# Fitting a nanobody to a universal stress protein

How can one binder cover greasy side chains without stranding nearby charges away from water? That is the problem at this site on a universal stress protein from Chloroflexota, where a helix bearing F55, Y59 and E66 is accompanied by hydrophobic loop residues and a second patch around R132.

Target: MYHKIMVPLDGSDFAEEALPHALKLAEAFNSELYLVQVVLSPAMIAVPYDISYQFSESYRAAALKEAHDYMSHIAERYKEQFPNRIHTKVIEGSVADSLLEYADFNGIDLIVMATHGRSGISRWVLGSVAERLLRSAKCPIFLVRVHQGNE

Starting nanobody: QVQLQESGGGLVQAGGSLRLSCAASERGFSILAMGWFRQAPGREREFLAQINRNGRRTYYAESVKDRTTISRDNAKNTVYLEMNNLNADDTGIYFCAALAIDADDPDKVSFYWGQGTQVTVSS

In silico complex, binder last:
């Protein structure tokens, strides 16, 4: 039980609030940790193609590099505590579908995530990714409530 | 929806500099990148510069990279464009632009334009 724990991240402090909970669970159950970030593919950007193509492609290249650097930094932070038990993955695609597919393919048996990521809110509500995972994930989800005031 | 407000346009002398500001709203959107475009009279809108959300990555059009700087103040949610050594070809309407994630759908990214600010370079 809880042998493979996935933690969706997006570079924000909001999403990172799930990490302390996931780390304690992984310690308690000797789990493998799967830190996953999804970067939106160009097909998910609704812009006028000929006017903003350079803007969108430059954004995509930067987002992929930042995600890889961020995930490496997070993994480095905990590698001594969890030797060979932290895995990172950057996926380009739609957020919820990519997370669901990754979880199924890798046999994830717990998802630990924040209720919200980058979007932020003025009051507590479920984020759309969390809601879609709750409807479709085949494993338990541990939701960490995000307090207001973080980016 | 993201609201973008440019300021800092006006009349400048050739050889001078422009310094533009663009303030962005945060009403339920996560802004991924902001940038600047311009449109000279009778020409198509052209890309000038882009900065990502945290300010670590900037991109510039080759034609202006030697004299252009984009920067960001995350506390004010504001992006700045500085361009030096202006000439008559720099006359036009300068537009702020943003890519932002929809608060209700993290798979939806929309592109937003400001209303533009006029810059006129005189000799």
């Amino acid at each position: 039980m809880y042998h493979k724990i996935m933690v969706p991240l997006d570079g924000s402090d909001f999403a990172e609030e799930a990490l302390p909970h996931a780390l304690k669970l992984a310690e308690a159950f000797n789990s493998e940790l799967y830190l996953v970030q999804v970067v939106l593919s160009p097909a998910m950007i609704a812009v006028p193609y000929d006017i903003s193509y350079q803007f969108s492609e430059s954004y995509r290249a930067a987002a992929l590099k930042e995600a890889h650097d961020y995930m490496s930094h997070i993994a480095e932070r905990y590698k001594e505590q969890f030797p060979n038990r932290i895995h990172t993955k950057v996926i380009e695609g739609s957020v919820a579908d990519s997370l669901l597919e990754y979880a199924d393919f890798n046999g994830i048996d717990l998802i630990v995530m924040a209720t919200h990521g980058r979007s932020g809110i003025s009051r507590w509500v479920l984020g759309s990714v969390a809601e879609r995972l709750l409807r479709s994930a085949k494993c338990p989800i541990f939701l960490v409530r995000v307090h207001q005031g973080n980016e | 929806q993201v609201q973008l407000q440019e300021s800092g346009g006006g009349l400048v002398q050739a050889g001078g500099s422009l310094r533009l500001s663009c303030a962005a709203s945060e009403r339920g959107f996560s802004i991924l990148a902001m940038g600047w475009f311009r449109q000279a009279p009778g020409r198509e809108r052209e890309f000038l510069a882009q900065i990502n959300r945290n300010g670590r990555r900037t991109y510039y059009a080759e034609s202006v990279k030697d004299r252009t700087t984009i920067s960001r103040d995350n506390a004010k949610n504001t992006v700045y464009l500085e361009m030096n050594n202006l000439n008559a070809d720099d006359t036009g309407i300068y537009f702020c632009a943003a890519l932002a994630i929809d608060a209700d759908d993290p798979d939806k990214v929309s592109f937003y334009w400001g209303q533009g600010t006029q810059v006129t370079v005189s000799s």

Numbering runs sequentially along each chain, without an antibody scheme. All structures and binding effects here come from computation, with no experimental measurement. Changes are always in the binder, and each variant is built on and compared with the reference, the best design so far.

## N52M

What happens when methionine replaces this CDR2 asparagine?

Prediction: A gain. N52 hydrogen-bonds to target E66, whereas M52 lies against target Y59, A62, A63 and E66. A long, flexible nonpolar chain probably suits this helix face better than one polar link. The variant becomes the reference.

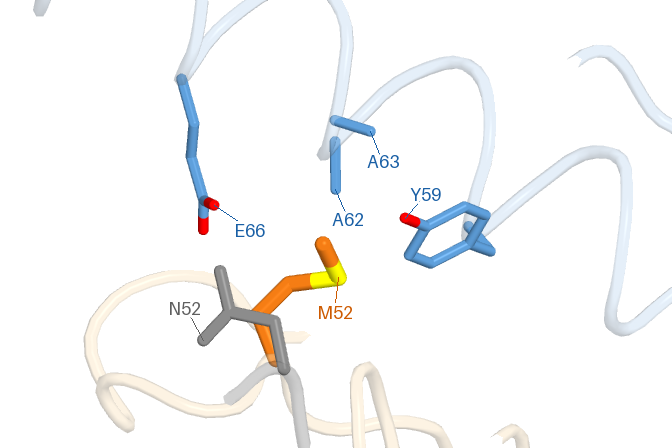
N52M beside target Y59, A62, A63 and E66, with the old side chain gray, the new one orange and target residues blue. Dashes in these pictures mark polar contacts in a single prediction; a bond that most other predictions lack is treated as absent in the text.

## L32I and F111Y

How do isoleucine in CDR1 and tyrosine in CDR3 fare together?

Prediction: The pair is very harmful. In the reference, L32 meets target Y59, and F111 meets target V47 and F55. The variant has no reliably modelled binding position, so neither change can be singled out.

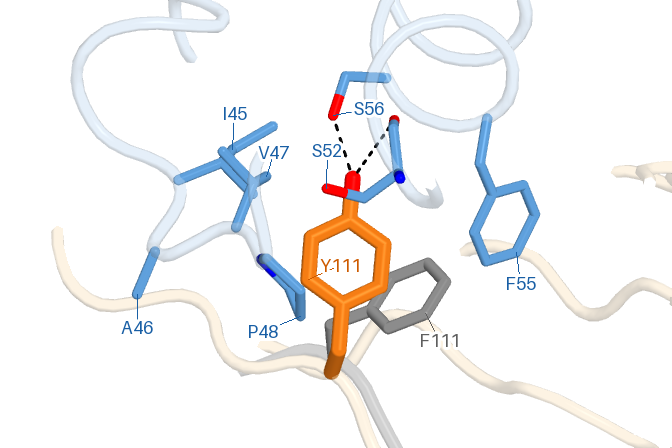
F111Y with target I45, A46, V47, P48, S52, F55 and S56.

## G35K, Y59I and F111M

What follows from adding a CDR1 lysine and replacing aromatic rings in CDR2 and CDR3?

Prediction: A large loss, with no dependable model of the complex. Binder G35 grazes target F55, binder Y59 rests on target S58 and A62, and F111 covers target V47 and F55. Crowding by lysine or removal of either ring could be responsible.

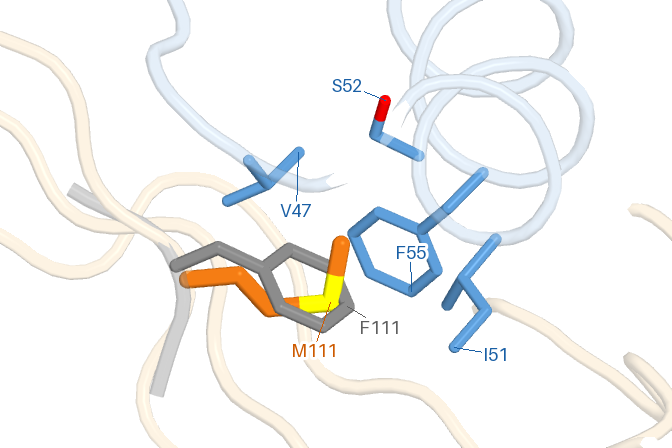
F111M laid onto the earlier design's pose, with target V47, I51, S52 and F55.

## G35S and D105E

What does slightly enlarging a residue in both CDR1 and CDR3 do?

Prediction: It is very harmful, leaving the binder's placement uncertain. D105 has no lasting contact in the reference, while G35 just reaches target F55. Position 35 may lack room for a side chain, but neither change is isolated.

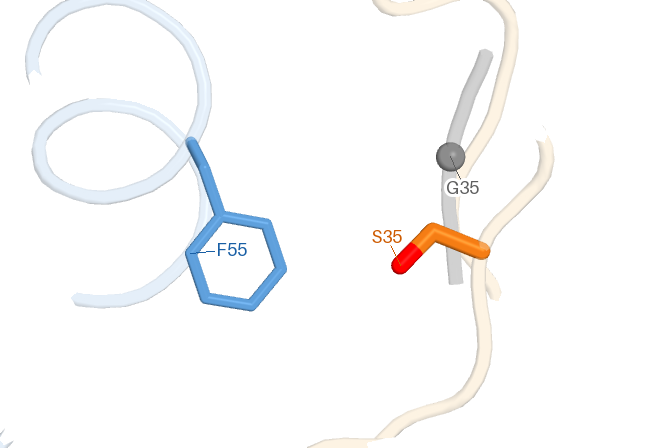
G35S near target F55.

## D104G and D105S

What is the effect of removing two CDR3 charges?

Prediction: Harmless, with no clear gain. Neither aspartate holds the target steadily. G104 merely brushes target S128 and S105 finds no regular partner, so the charges seem dispensable here. The reference stays.

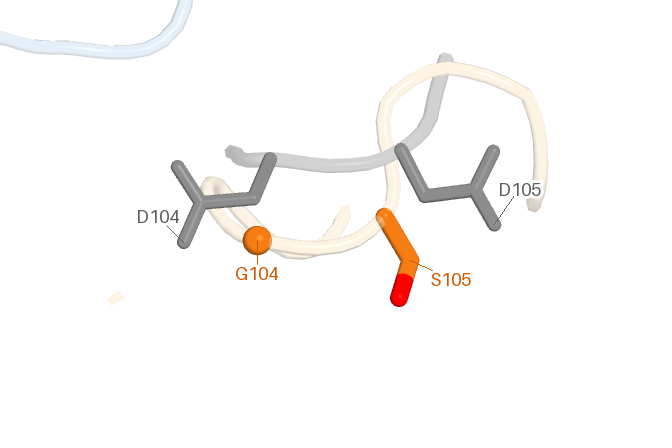
D104G and D105S, with the old binder laid onto the new pose and no target residue close enough to draw.

## P106D

How does aspartate compare with this CDR3 proline?

Prediction: Essentially no difference. P106 skims target L40 and S128. D106 makes a backbone hydrogen bond to S128 and meets target V129, but binder F111 loses target V47. These shifts may cancel, and the change is not kept.

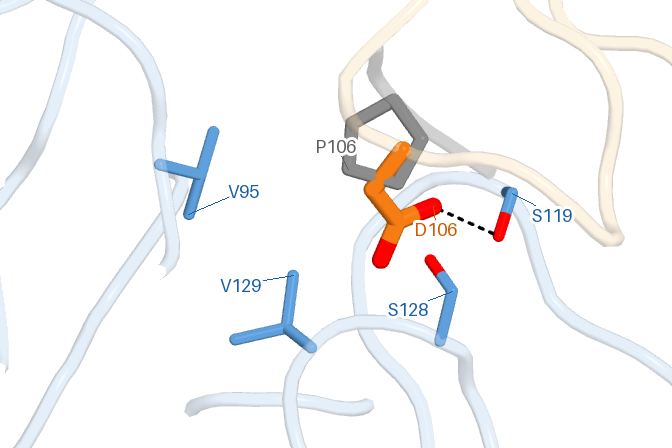
P106D with target V95, S119, S128 and V129.

## D104F and D105S

What if the two CDR3 aspartates become phenylalanine and serine?

Prediction: The pair is harmless but brings no advantage. Where the aspartates lack steady contacts, F104 makes a backbone hydrogen bond to target S128, which S105 grazes. The ring itself appears to add little. The reference stands.

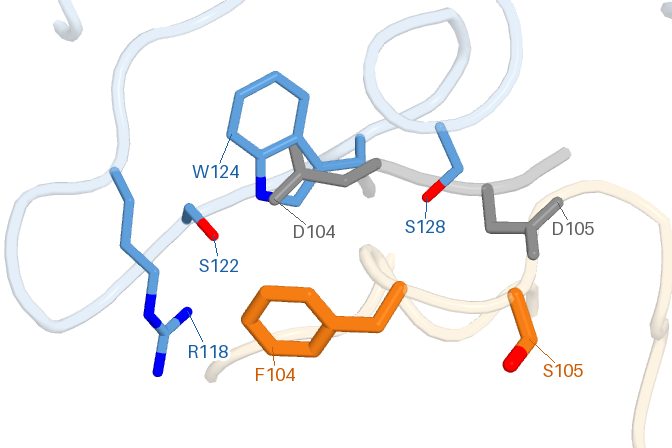
D104F and D105S, with the old binder laid onto the new pose, near target R118, S122, W124 and S128.

## A33V and Q50M

How does the target receive greasier residues in CDR1 and CDR2?

Prediction: Neither gain nor loss. V33 retains alanine's contact with target Y59 but not F55. M50 covers target F55, S58 and Y59 as glutamine does, without its hydrogen bonds to the target backbone. Nonpolar contact may compensate. Neither change is kept.

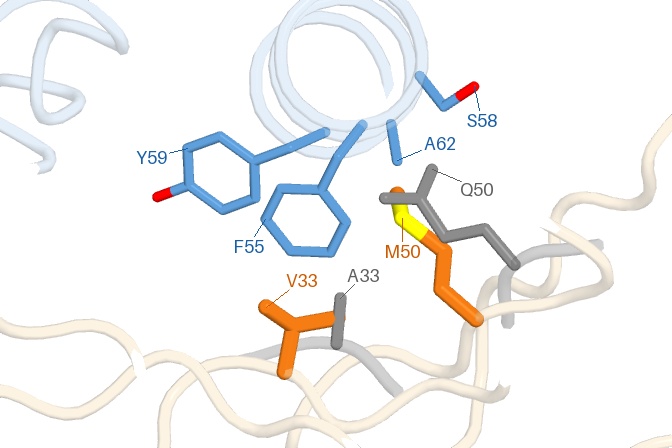
Q50M and A33V with target F55, S58, Y59 and A62.

## L32I and R57D

What comes of pairing isoleucine in CDR1 with a charge reversal in CDR2?

Prediction: A loss. I32 still meets target Y59. D57 turns arginine's likely repulsion with target K65 into a salt bridge, but gives up the bridge to D69 and packing along the helix. Binder Q50 also loses its hydrogen bonds to the target backbone. One new ion pair is apparently not enough.

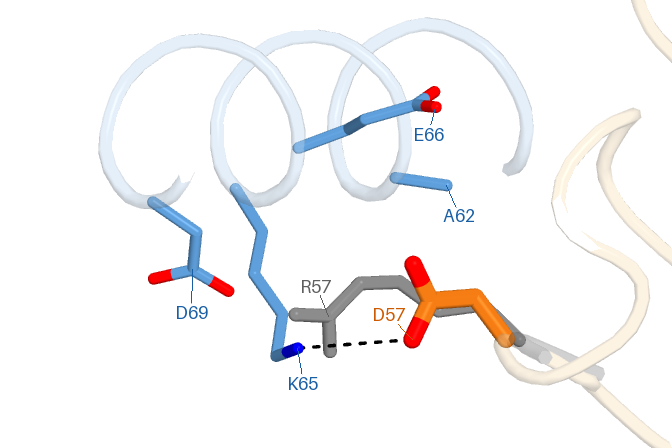
R57D with target A62, K65, E66 and D69.

## A103P and V109M

What do proline and methionine bring to CDR3?

Prediction: Together they are helpful. V109 contacts target I45, whereas M109 reaches target L40 and Y59, plausibly bridging hydrophobic surfaces on loop and helix. P103 only skims target S128, where alanine has no steady contact. Credit cannot be divided, and both enter the reference.

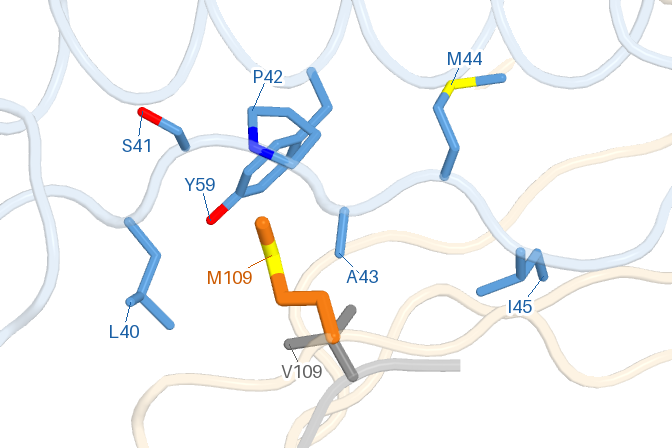
V109M with target L40, S41, P42, A43, M44, I45 and Y59.

## F111Y

What does adding a hydroxyl to this CDR3 ring do on its own?

Prediction: It is harmful. Y111 keeps target S52 and F55, exchanges V47 for I45 and hydrogen-bonds to S56. That bond may not repay the cost of taking a hydroxyl out of water. F111 stays.

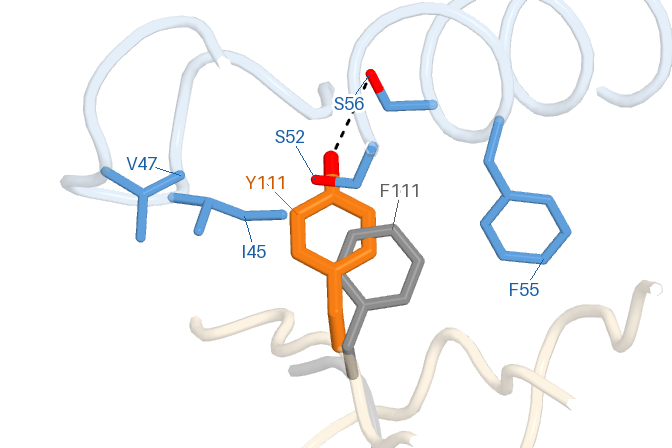
F111Y with target I45, V47, S52, F55 and S56.

## M34I and M52L

How do branched side chains compare with methionine in CDR1 and CDR2?

Prediction: The result is a loss. Position 34 hardly reaches target F55 either way. L52 keeps target A62, A63 and E66 but loses Y59, suggesting that methionine's reach matters, although I34 could contribute.

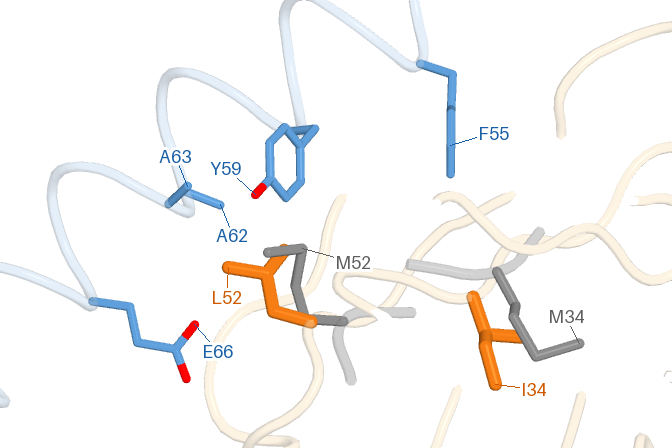
M52L and M34I with target F55, Y59, A62, A63 and E66.

## L32F and M52V

What happens when CDR1 gains bulk and CDR2 sheds it?

Prediction: A large loss follows. F32 adds target A63 to leucine's contact with Y59, but V52 retains only A62 from methionine's stretch of helix. Shortening position 52 is again a plausible cause, though the new ring may share the blame.

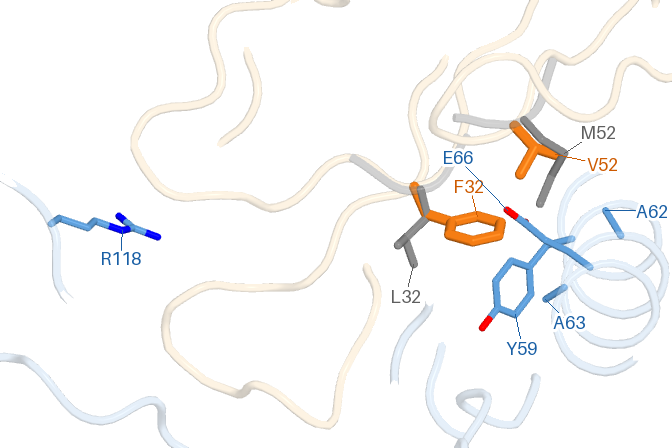
M52V and L32F with target Y59, A62, A63, E66 and R118.

## S30R

What is the effect of arginine at this CDR1 position?

Prediction: Helpful. Serine has no steady partner, and arginine only brushes target D10 and S12. Attraction to D10 is possible, but such faint contacts do not explain the result. R30 joins the reference.

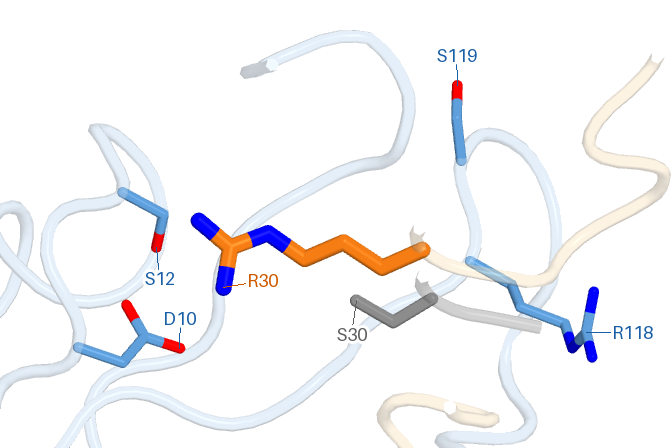
S30R with target D10, S12, R118 and S119.

## M34V, R57S and P103A

How does the binder respond to valine in CDR1, serine in CDR2 and the return of alanine in CDR3?

Prediction: The combination is a gain. S57 gives up arginine's packing and salt bridge to target D69, but removes a positive charge beside K65 and hydrogen-bonds to E66. Binder N54 also bonds to E66, and binder D105 to target S128. Position 34 still grazes target F55, and neither residue at 103 holds the target. The neutral serine may help, but it is not isolated. All three changes are kept.

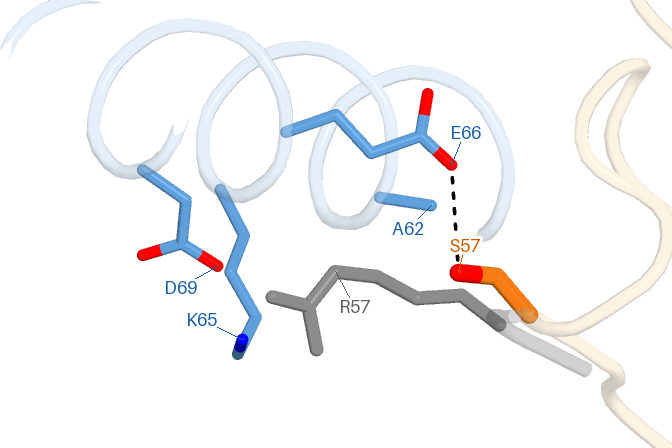
R57S with target A62, K65, E66 and D69.

## L99E

What does glutamate do in place of this CDR3 leucine?

Prediction: It is very harmful. L99 nestles against target P42, F55 and Y59, while E99 keeps only F55. Lost packing and a charge in greasy surroundings are the likely costs. Leucine stays.

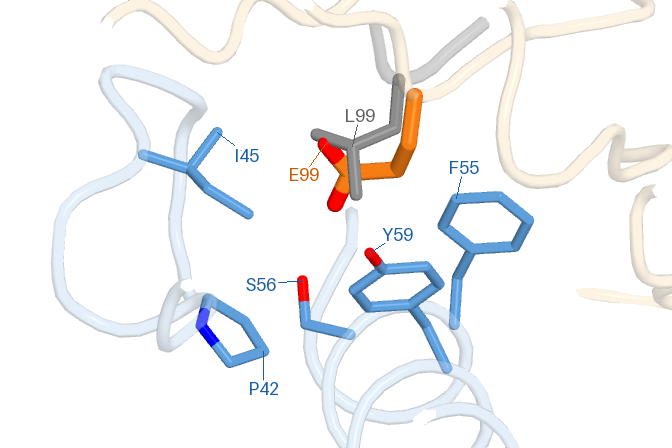
L99E with target P42, I45, F55, S56 and Y59.

## What the target wants

The best design carries S30R, M34V, N52M, R57S and V109M. It is predicted to be a large gain over the start, with a confidently modelled interface.

Final nanobody: QVQLQESGGGLVQAGGSLRLSCAASERGFRILAVGWFRQAPGREREFLAQIMRNGRSTYYAESVKDRTTISRDNAKNTVYLEMNNLNADDTGIYFCAALAIDADDPDKMSFYWGQGTQVTVSS

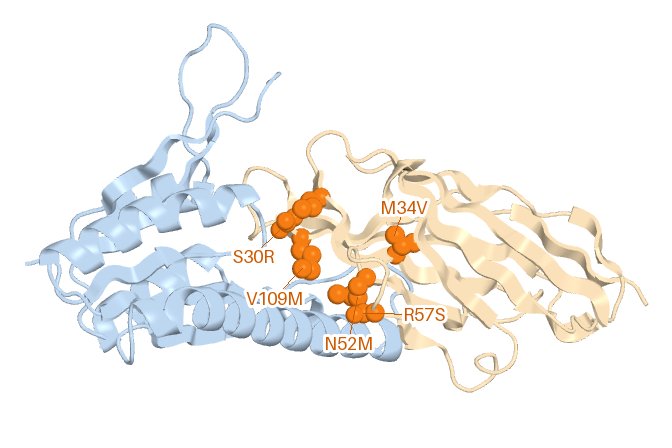
The final complex, with the target pale blue, the binder pale orange and side chains that differ from the start as orange spheres.

The predictions favor hydrophobic cover for target F55 and Y59, with leucine at binder 99, phenylalanine at 111 and long, flexible methionine at 52. Binder L32, A33, F37, F47 and Q50 complete this cover, while M109 lies along target L40, S41, P42 and I45.

Around it, the modelled interface is polar. Neutral binder N54 and S57 hydrogen-bond to target E66, binder D105 and D107 pair with target R132, and binder R45 pairs with target D50. Arginine is favored at binder 30, for unclear reasons, and positions 104 to 106 tolerate several substitutions in an earlier reference.

The predictions argue against a negative charge at binder 99 or a hydroxyl on ring 111. On the weaker evidence of combined changes, they also discourage branched residues at 52 and anything larger than glycine at 35.